Fitting a helical minibinder to an archaeal transposase

How does a small protein hold on to a surface that is oily in some places and charged in others? This site on an IS200/IS605 family transposase from Euryarchaeota mixes hydrophobic side chains with charged loops, and a binder has to suit both.

Target sequence: MKTTRHATYNLNYHIVWLPKYRRSVLTGTVARHVEDIIHEIADDKGLEIIDLTVQPDHIHLFVSSPPKHAPSLLANWFKGISSRKYNHRYASSDDQKIKWTRGYYAGTAGEVSSETVQDYIQRQEAKP

The starting design is a three-helix minibinder of 79 residues: LKEEVDEDEDVLNELKEQIKKAKTKKQYETIAIEVIIIIRSLISLYKEIKDKKLKRKAKRLIEQAIAALMEAIRLFEQQ

A model of the two together, with the target as the first chain:
């Protein structure tokens, strides 16, 4: 935070997302490259990574962010930029590309809650 | 879009089986998080689908995923 008279409050988000089909593709060198790129994204956006876990079939990011950034924006940044950068740098064929599922999880505690169910219920009303 | 709906269905079915086998609070939490991810994926697909048959399938899958999420949350809270 800058040394100003006005305090700025950050929020801590758990953001979780998956490789397409929940495939266990995030291993070895792939995992290392994805991890490095996620750190680059955070640095570029001025965000602090509190903890990052790259598992073979999912990524769990614990990140500190100003409240002006909606969780969907954070997910778009980390998911969208990471696949683009990885694929540009390391994929020479479609088989080597990383693809993410469309969905993500974002929460401030990392635990499941009734707000999670309520978010789904609200989206259920998007019937044709 | 059909391929993506079918893929989300396969993942959802795997998660539903994991609910039956899970025994710990952490296992239920992990399953619930992944079900939420699938719900959001299916909702995104649902909004783009124009084919009525596929759109009905996506809606049914969303309903199944809600049920699975509620079950996982119930079991999580009982631990």
């Amino acid at each position: 935070m800058k040394t100003t008279r006005h305090a700025t409050y950050n929020l801590n988000y758990h953001i979780v997302w998956l490789p397409k089909y929940r495939r266990s593709v995030l291993t070895g060198t792939v995992a290392r490259h994805v991890e490095d790129i996620i750190h680059e994204i955070a640095d570029d956006k001025g965000l602090e990574i509190i903890d990052l876990t790259v598992q073979p079939d999912h990524i769990h990011l614990f990140v500190s962010s100003p409240p002006k950034h909606a969780p969907s924006l954070l997910a778009n940044w980390f998911k969208g930029i990471s696949s683009r950068k990885y694929n540009h740098r390391y994929a020479s064929s479609d088989d080597q590309k990383i693809k993410w599922t469309r969905g993500y999880y974002a929460g401030t505690a990392g635990e499941v809650s009734s707000e999670t169910v309520q978010d789904y219920i609200q989206r259920q009303e998007a019937k044709p | 879009l059909k391929e993506e709906v079918d893929e989300d269905e396969d993942v959802l079915n795997e998660l539903k089986e994991q609910i039956k086998k899970a025994k710990t609070k952490k296992q239920y939490e992990t399953i619930a998080i992944e079900v939420i991810i699938i719900i959001r994926s299916l909702i995104s697909l649902y909004k783009e689908i124009k084919d009525k048959k596929l759109k009905r399938k996506a809606k049914r899958l969303i309903e199944q995923a809600i049920a699975a999420l509620m079950e996982a949350i119930r079991l999580f809270e009982q631990q």

All structures and outcomes here are computed, not measured, and real binding may differ. Each trial changes the best binder so far, called the reference, and is compared with it.

What does E to K at position 34, in helix 2, do? Prediction: a large gain. The glutamate pairs with target R22, whereas the lysine forms a salt bridge with target D57 and rests against target H58. Helix 1 also trades contacts with target R22 for ones with R23, so the charge reversal seems to settle a wider area. The change is kept.

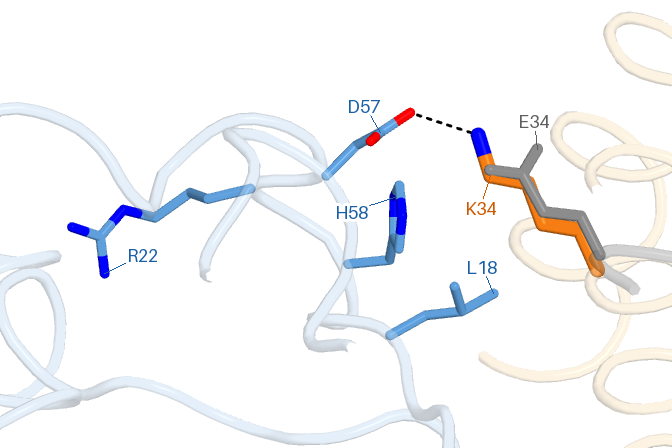
E to K at position 34, with the old side chain gray, the new one orange, and target L18, R22, D57 and H58 blue. Dashes in these pictures mark polar contacts in a single prediction; the text counts only contacts that most of the models share.

What about K to R at position 34 with L to K at position 45, both in helix 2? Prediction: the modelled interaction gets much weaker. The binder cannot be placed reliably, so its new contacts are unknown. Arginine may fit poorly beside target D57, or the new lysine may repel target R102, which the leucine touches.

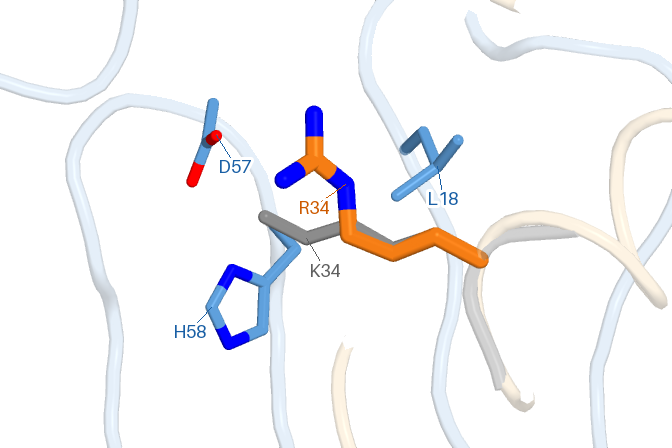
K to R at position 34, overlaid on the reference pose, with target L18, D57 and H58.

How do E to D at position 7, V to I at position 11 and I to V at position 37 fare? Prediction: they improve binding. On helix 1, position 7 still meets target K20, Y21 and R23, and position 11 still touches that arginine. On helix 2, valine keeps isoleucine's partners, including target L18, Y104 and Y105. Binder K34 and I38 now reach target L18, suggesting a closer fit, though no single change can be credited. All three carry forward.

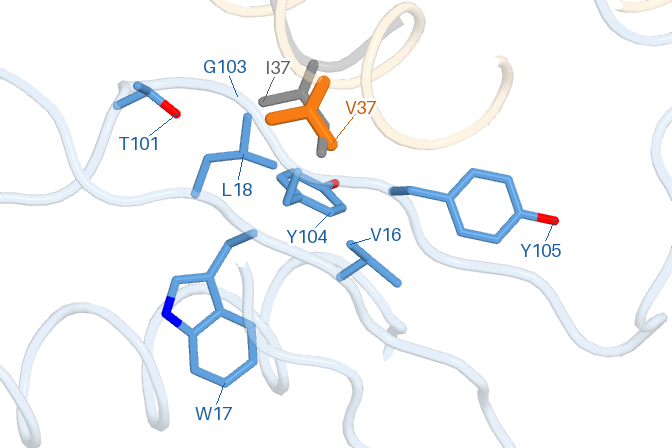
I to V at position 37, with target V16, L18, G103, Y104 and Y105.

What follows from L to E at position 45 and E to K at position 77? Prediction: the modelled interaction gets stronger. Glutamate lies against target R102 as leucine does, plausibly with a more suitable charge. Position 77, on helix 3, only grazes the target either way. Elsewhere, binder D7 takes over a salt bridge to target K20 from binder E4. Both changes join the reference.

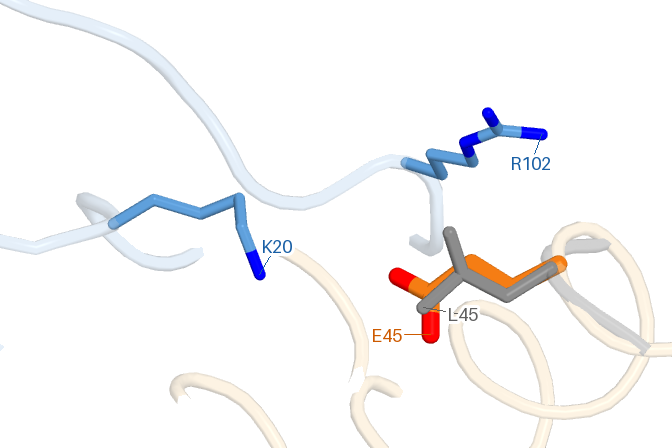
L to E at position 45, with target K20 and R102.

And V to W at position 37? Prediction: a large loss. Valine nestles among target L18, G103, Y104 and Y105, while the tryptophan variant has no dependable bound arrangement. Its double ring is probably too bulky for a space that accepts valine or isoleucine.

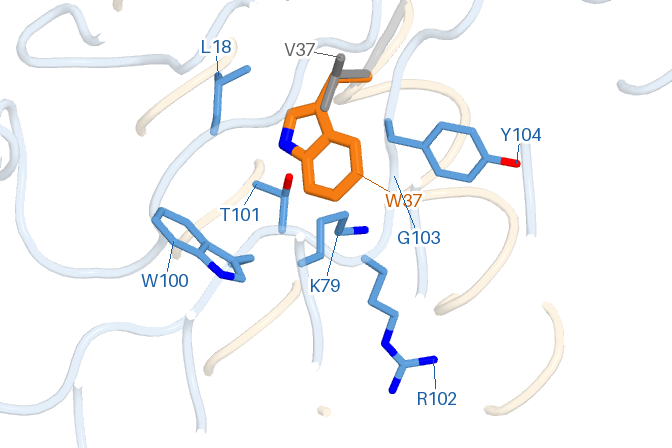
V to W at position 37, overlaid on the reference pose, with target L18, W100, G103 and Y104.

What happens with I to E at position 11, E to D at position 45 and I to N at position 66? Prediction: binding is severely impaired. The new acids form salt bridges with target R23 and R102, respectively. However, position 66 on helix 3 lets go of target Q124, and binder Q18, S41 and S44 lose hydrogen bonds. The added charge pairs apparently cannot make up for this.

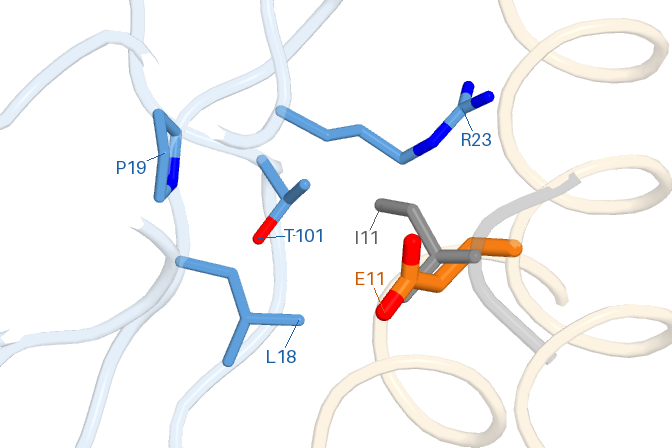
I to E at position 11, with target L18 and R23.

How about L to F at position 1, D to P at position 8 and E to K at position 45? Prediction: very harmful. Position 1 has little contact to lose, but proline removes a salt bridge to target K20 and may distort helix 1, where binder E4 also loses contacts. The lysine only brushes target R102, perhaps because like charges repel.

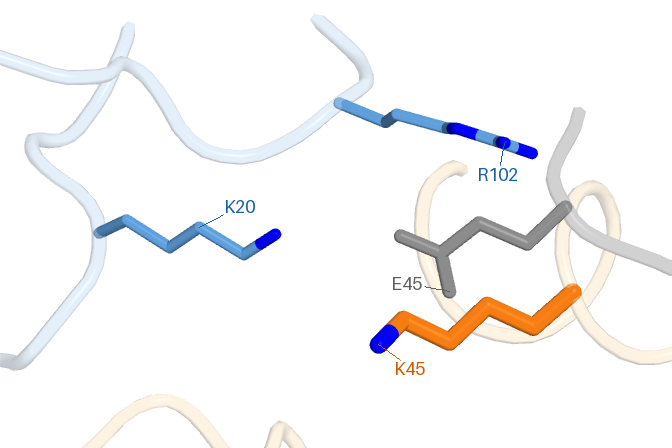
E to K at position 45, with target K20 and R102.

What comes of D to N at position 7 with K to M at position 59? Prediction: a much weaker modelled interaction. Asparagine preserves the packing and the hydrogen bond to the backbone of target Y21, but forfeits the salt bridges to target K20 and R23. Position 59, on helix 3, makes no lasting contact in either form, so the missing negative charge is the likelier cause.

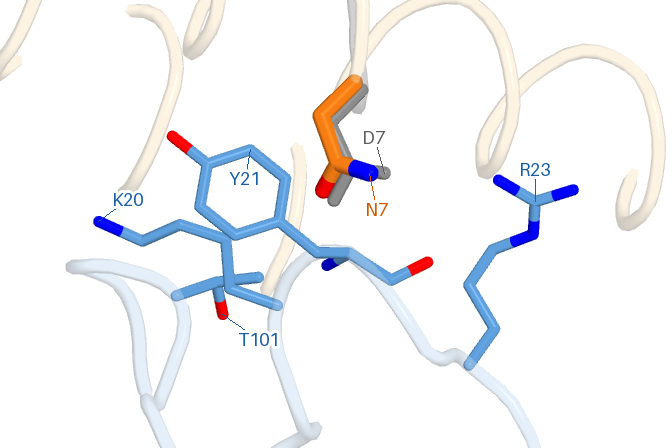
D to N at position 7, with target K20, Y21 and R23.

What if helix 2 takes V to T at position 37, S to D at position 41 and E to I at position 45? Prediction: a loss. Threonine gives up contact with target G103 and Y105, aspartate adds a salt bridge to target K20, and isoleucine stays against target R102. A hydroxyl in an oily spot may be costly, as may removing the acid beside that arginine.

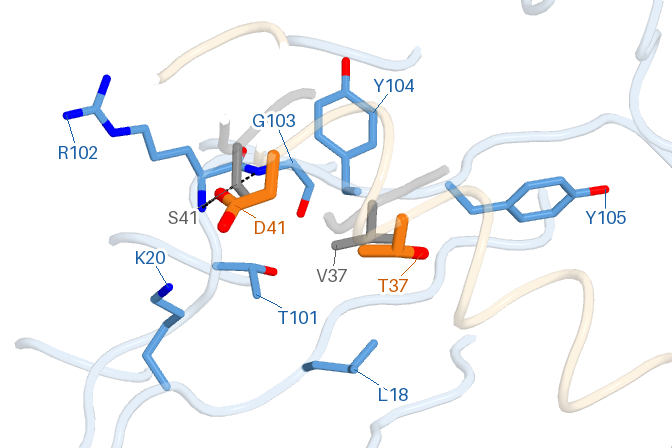
V to T at position 37 and S to D at position 41, with target L18, K20, G103 and Y105.

Where do D to E at position 8, D to N at position 10 and T to F at position 30 lead? Prediction: to a large loss. Position 8 stays acidic, yet both it and binder D7 lose their salt bridges to target K20, hinting that side chain length matters. Positions 10 and 30 have marginal contact at most, before or after, though they may contribute.

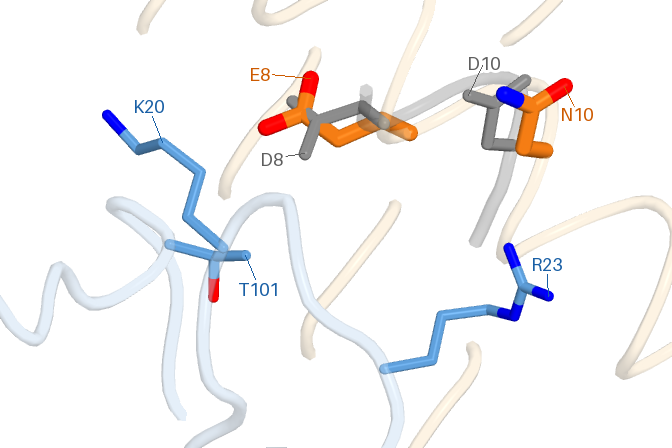
D to E at position 8 and D to N at position 10, with target K20, R23 and T101.

What does R to S at position 40, in helix 2, do? Prediction: essentially no change. Arginine packs against and hydrogen bonds to target Y104 and Y120, which serine scarcely reaches. The contacts do not explain this tolerance, and the reference keeps its arginine.

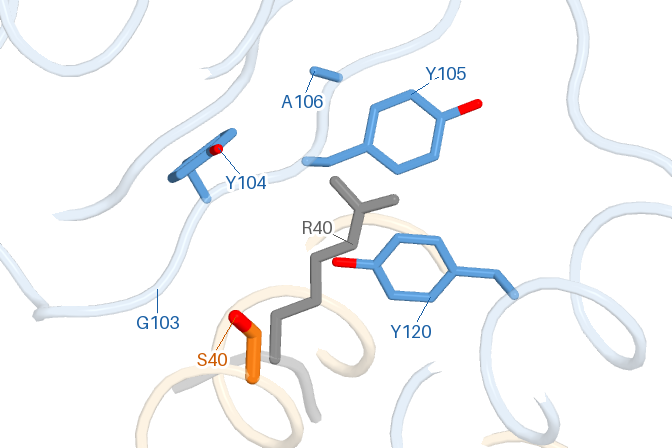
R to S at position 40, with target G103, Y104 and Y120.

And D to R at position 8 with R to K at position 40? Prediction: the pair impairs binding. Lysine retains the hydrogen bond to the backbone of target Y104 and still touches target Y120. At position 8, a salt bridge to target K20 gives way to neighbouring positive charges, the more plausible problem given that position 40 tolerates serine.

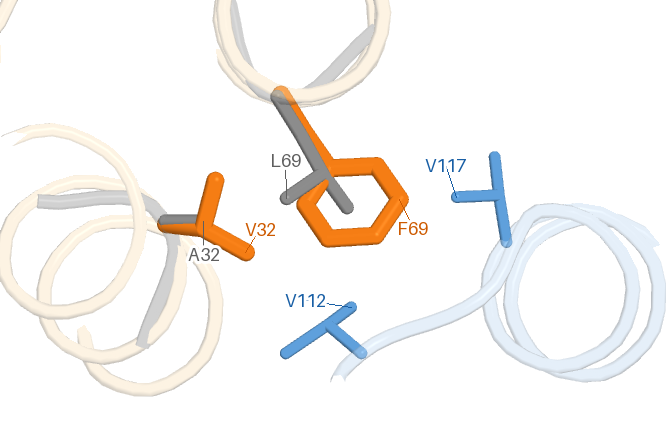
R to K at position 40, with target Y104 and Y120.

How do A to V at position 32, I to T at position 43 and L to F at position 69 fare? Prediction: the modelled interaction weakens. On helix 2, position 32 stays against target V112 and threonine reaches target Q124. On helix 3, phenylalanine keeps target V117 and adds V112. Binder Q18 loses its hydrogen bond to target D57, so the extra bulk may shift the binder.

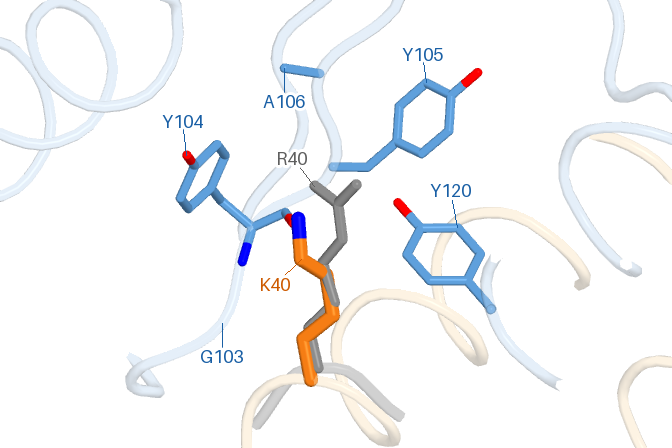
L to F at position 69 and A to V at position 32, with target V112 and V117.

What about I to M at position 39 with L to F at position 69? Prediction: harmful. Position 39 only skims target Y120 in either form. Phenylalanine again adds contact with target V112, and binder Q18 again loses its hydrogen bond. The repetition points to the aromatic ring, although neither trial isolates it.

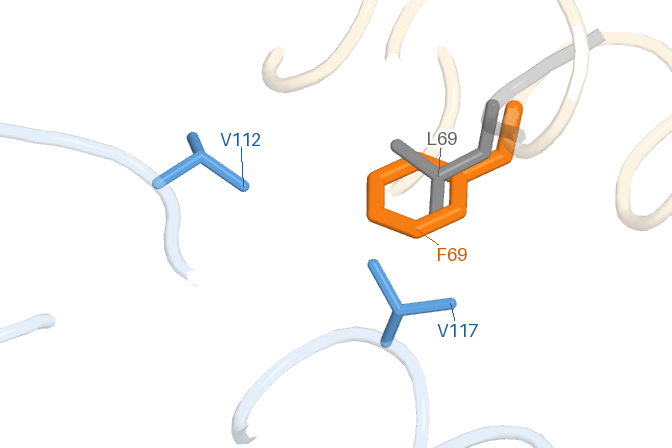
L to F at position 69, with target V112 and V117.

What does S to D at position 41 do alone? Prediction: it is harmless, with no clear gain. Aspartate keeps serine's hydrogen bonds to the backbone of target R102 and G103 and adds a salt bridge to target K20. The earlier loss involving this change therefore probably arises at position 37 or 45. Serine stays.

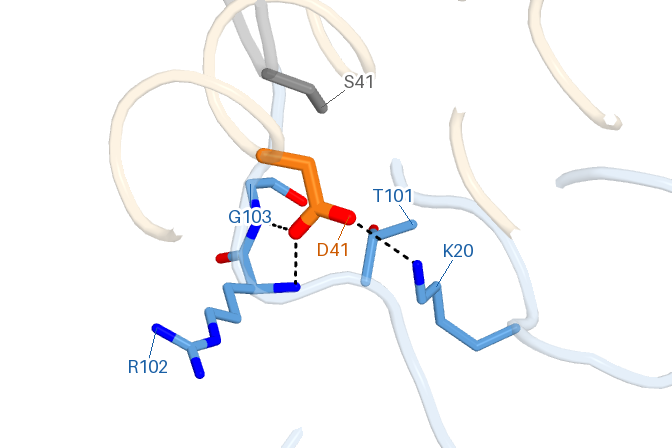
S to D at position 41, with target K20, T101, R102 and G103.

What follows from S to E at position 44, in helix 2? Prediction: binding stays about the same. Glutamate still touches target R102 but lacks serine's hydrogen bonds to it, a loss that charge attraction may offset. The reference is unchanged.

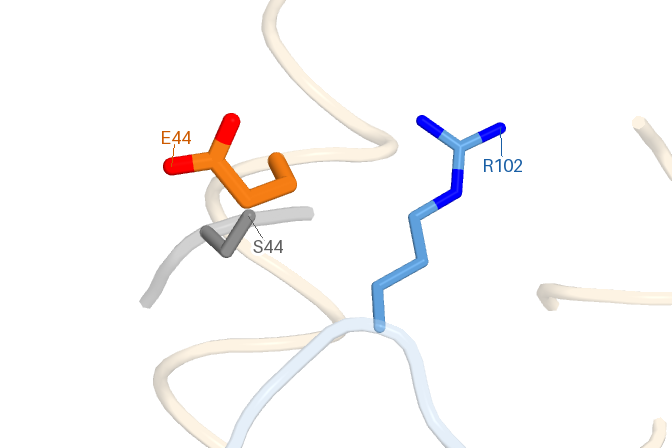
S to E at position 44, with target R102.

The best design overall comes from the fourth trial and shows a large predicted gain over the start. It carries E to D at position 7, V to I at position 11, E to K at position 34, I to V at position 37, L to E at position 45 and E to K at position 77.

Final sequence: LKEEVDDDEDILNELKEQIKKAKTKKQYETIAIKVIVIIRSLISEYKEIKDKKLKRKAKRLIEQAIAALMEAIRLFKQQ

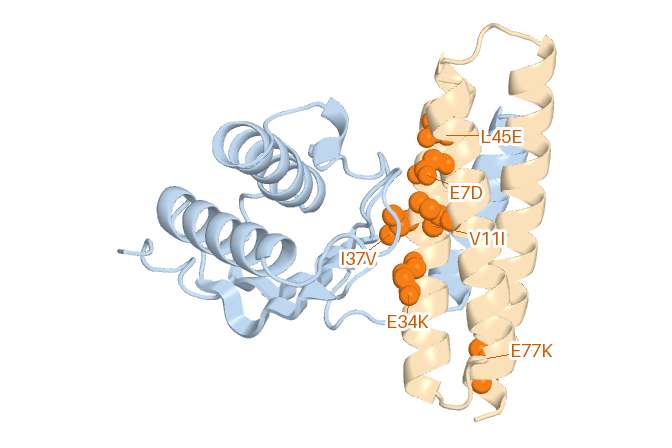
The final complex, with the target pale blue, the binder pale orange and side chains that differ from the start as orange spheres.

So what does this target want? The predictions favor well-placed charges. Binder K34 beside target D57 has the clearest support, since that change is tested alone. Aspartates at binder positions 7 and 8 suit the target loop bearing K20 and R23, while binder E4, E45 and E48 gather around target R102.

The predictions also favor aliphatic side chains of modest size: binder I33, I36 and V37 around target Y105, and binder I66, L69 and I73 along the target stretch from V112 to Q124. Binder positions 40, 41 and 44 tolerate the polar alternatives tried alone. The things to avoid are a bulky ring at binder position 37 and, less certainly, one at 69, a neutral residue at 7, or a positive charge at 8 or 45.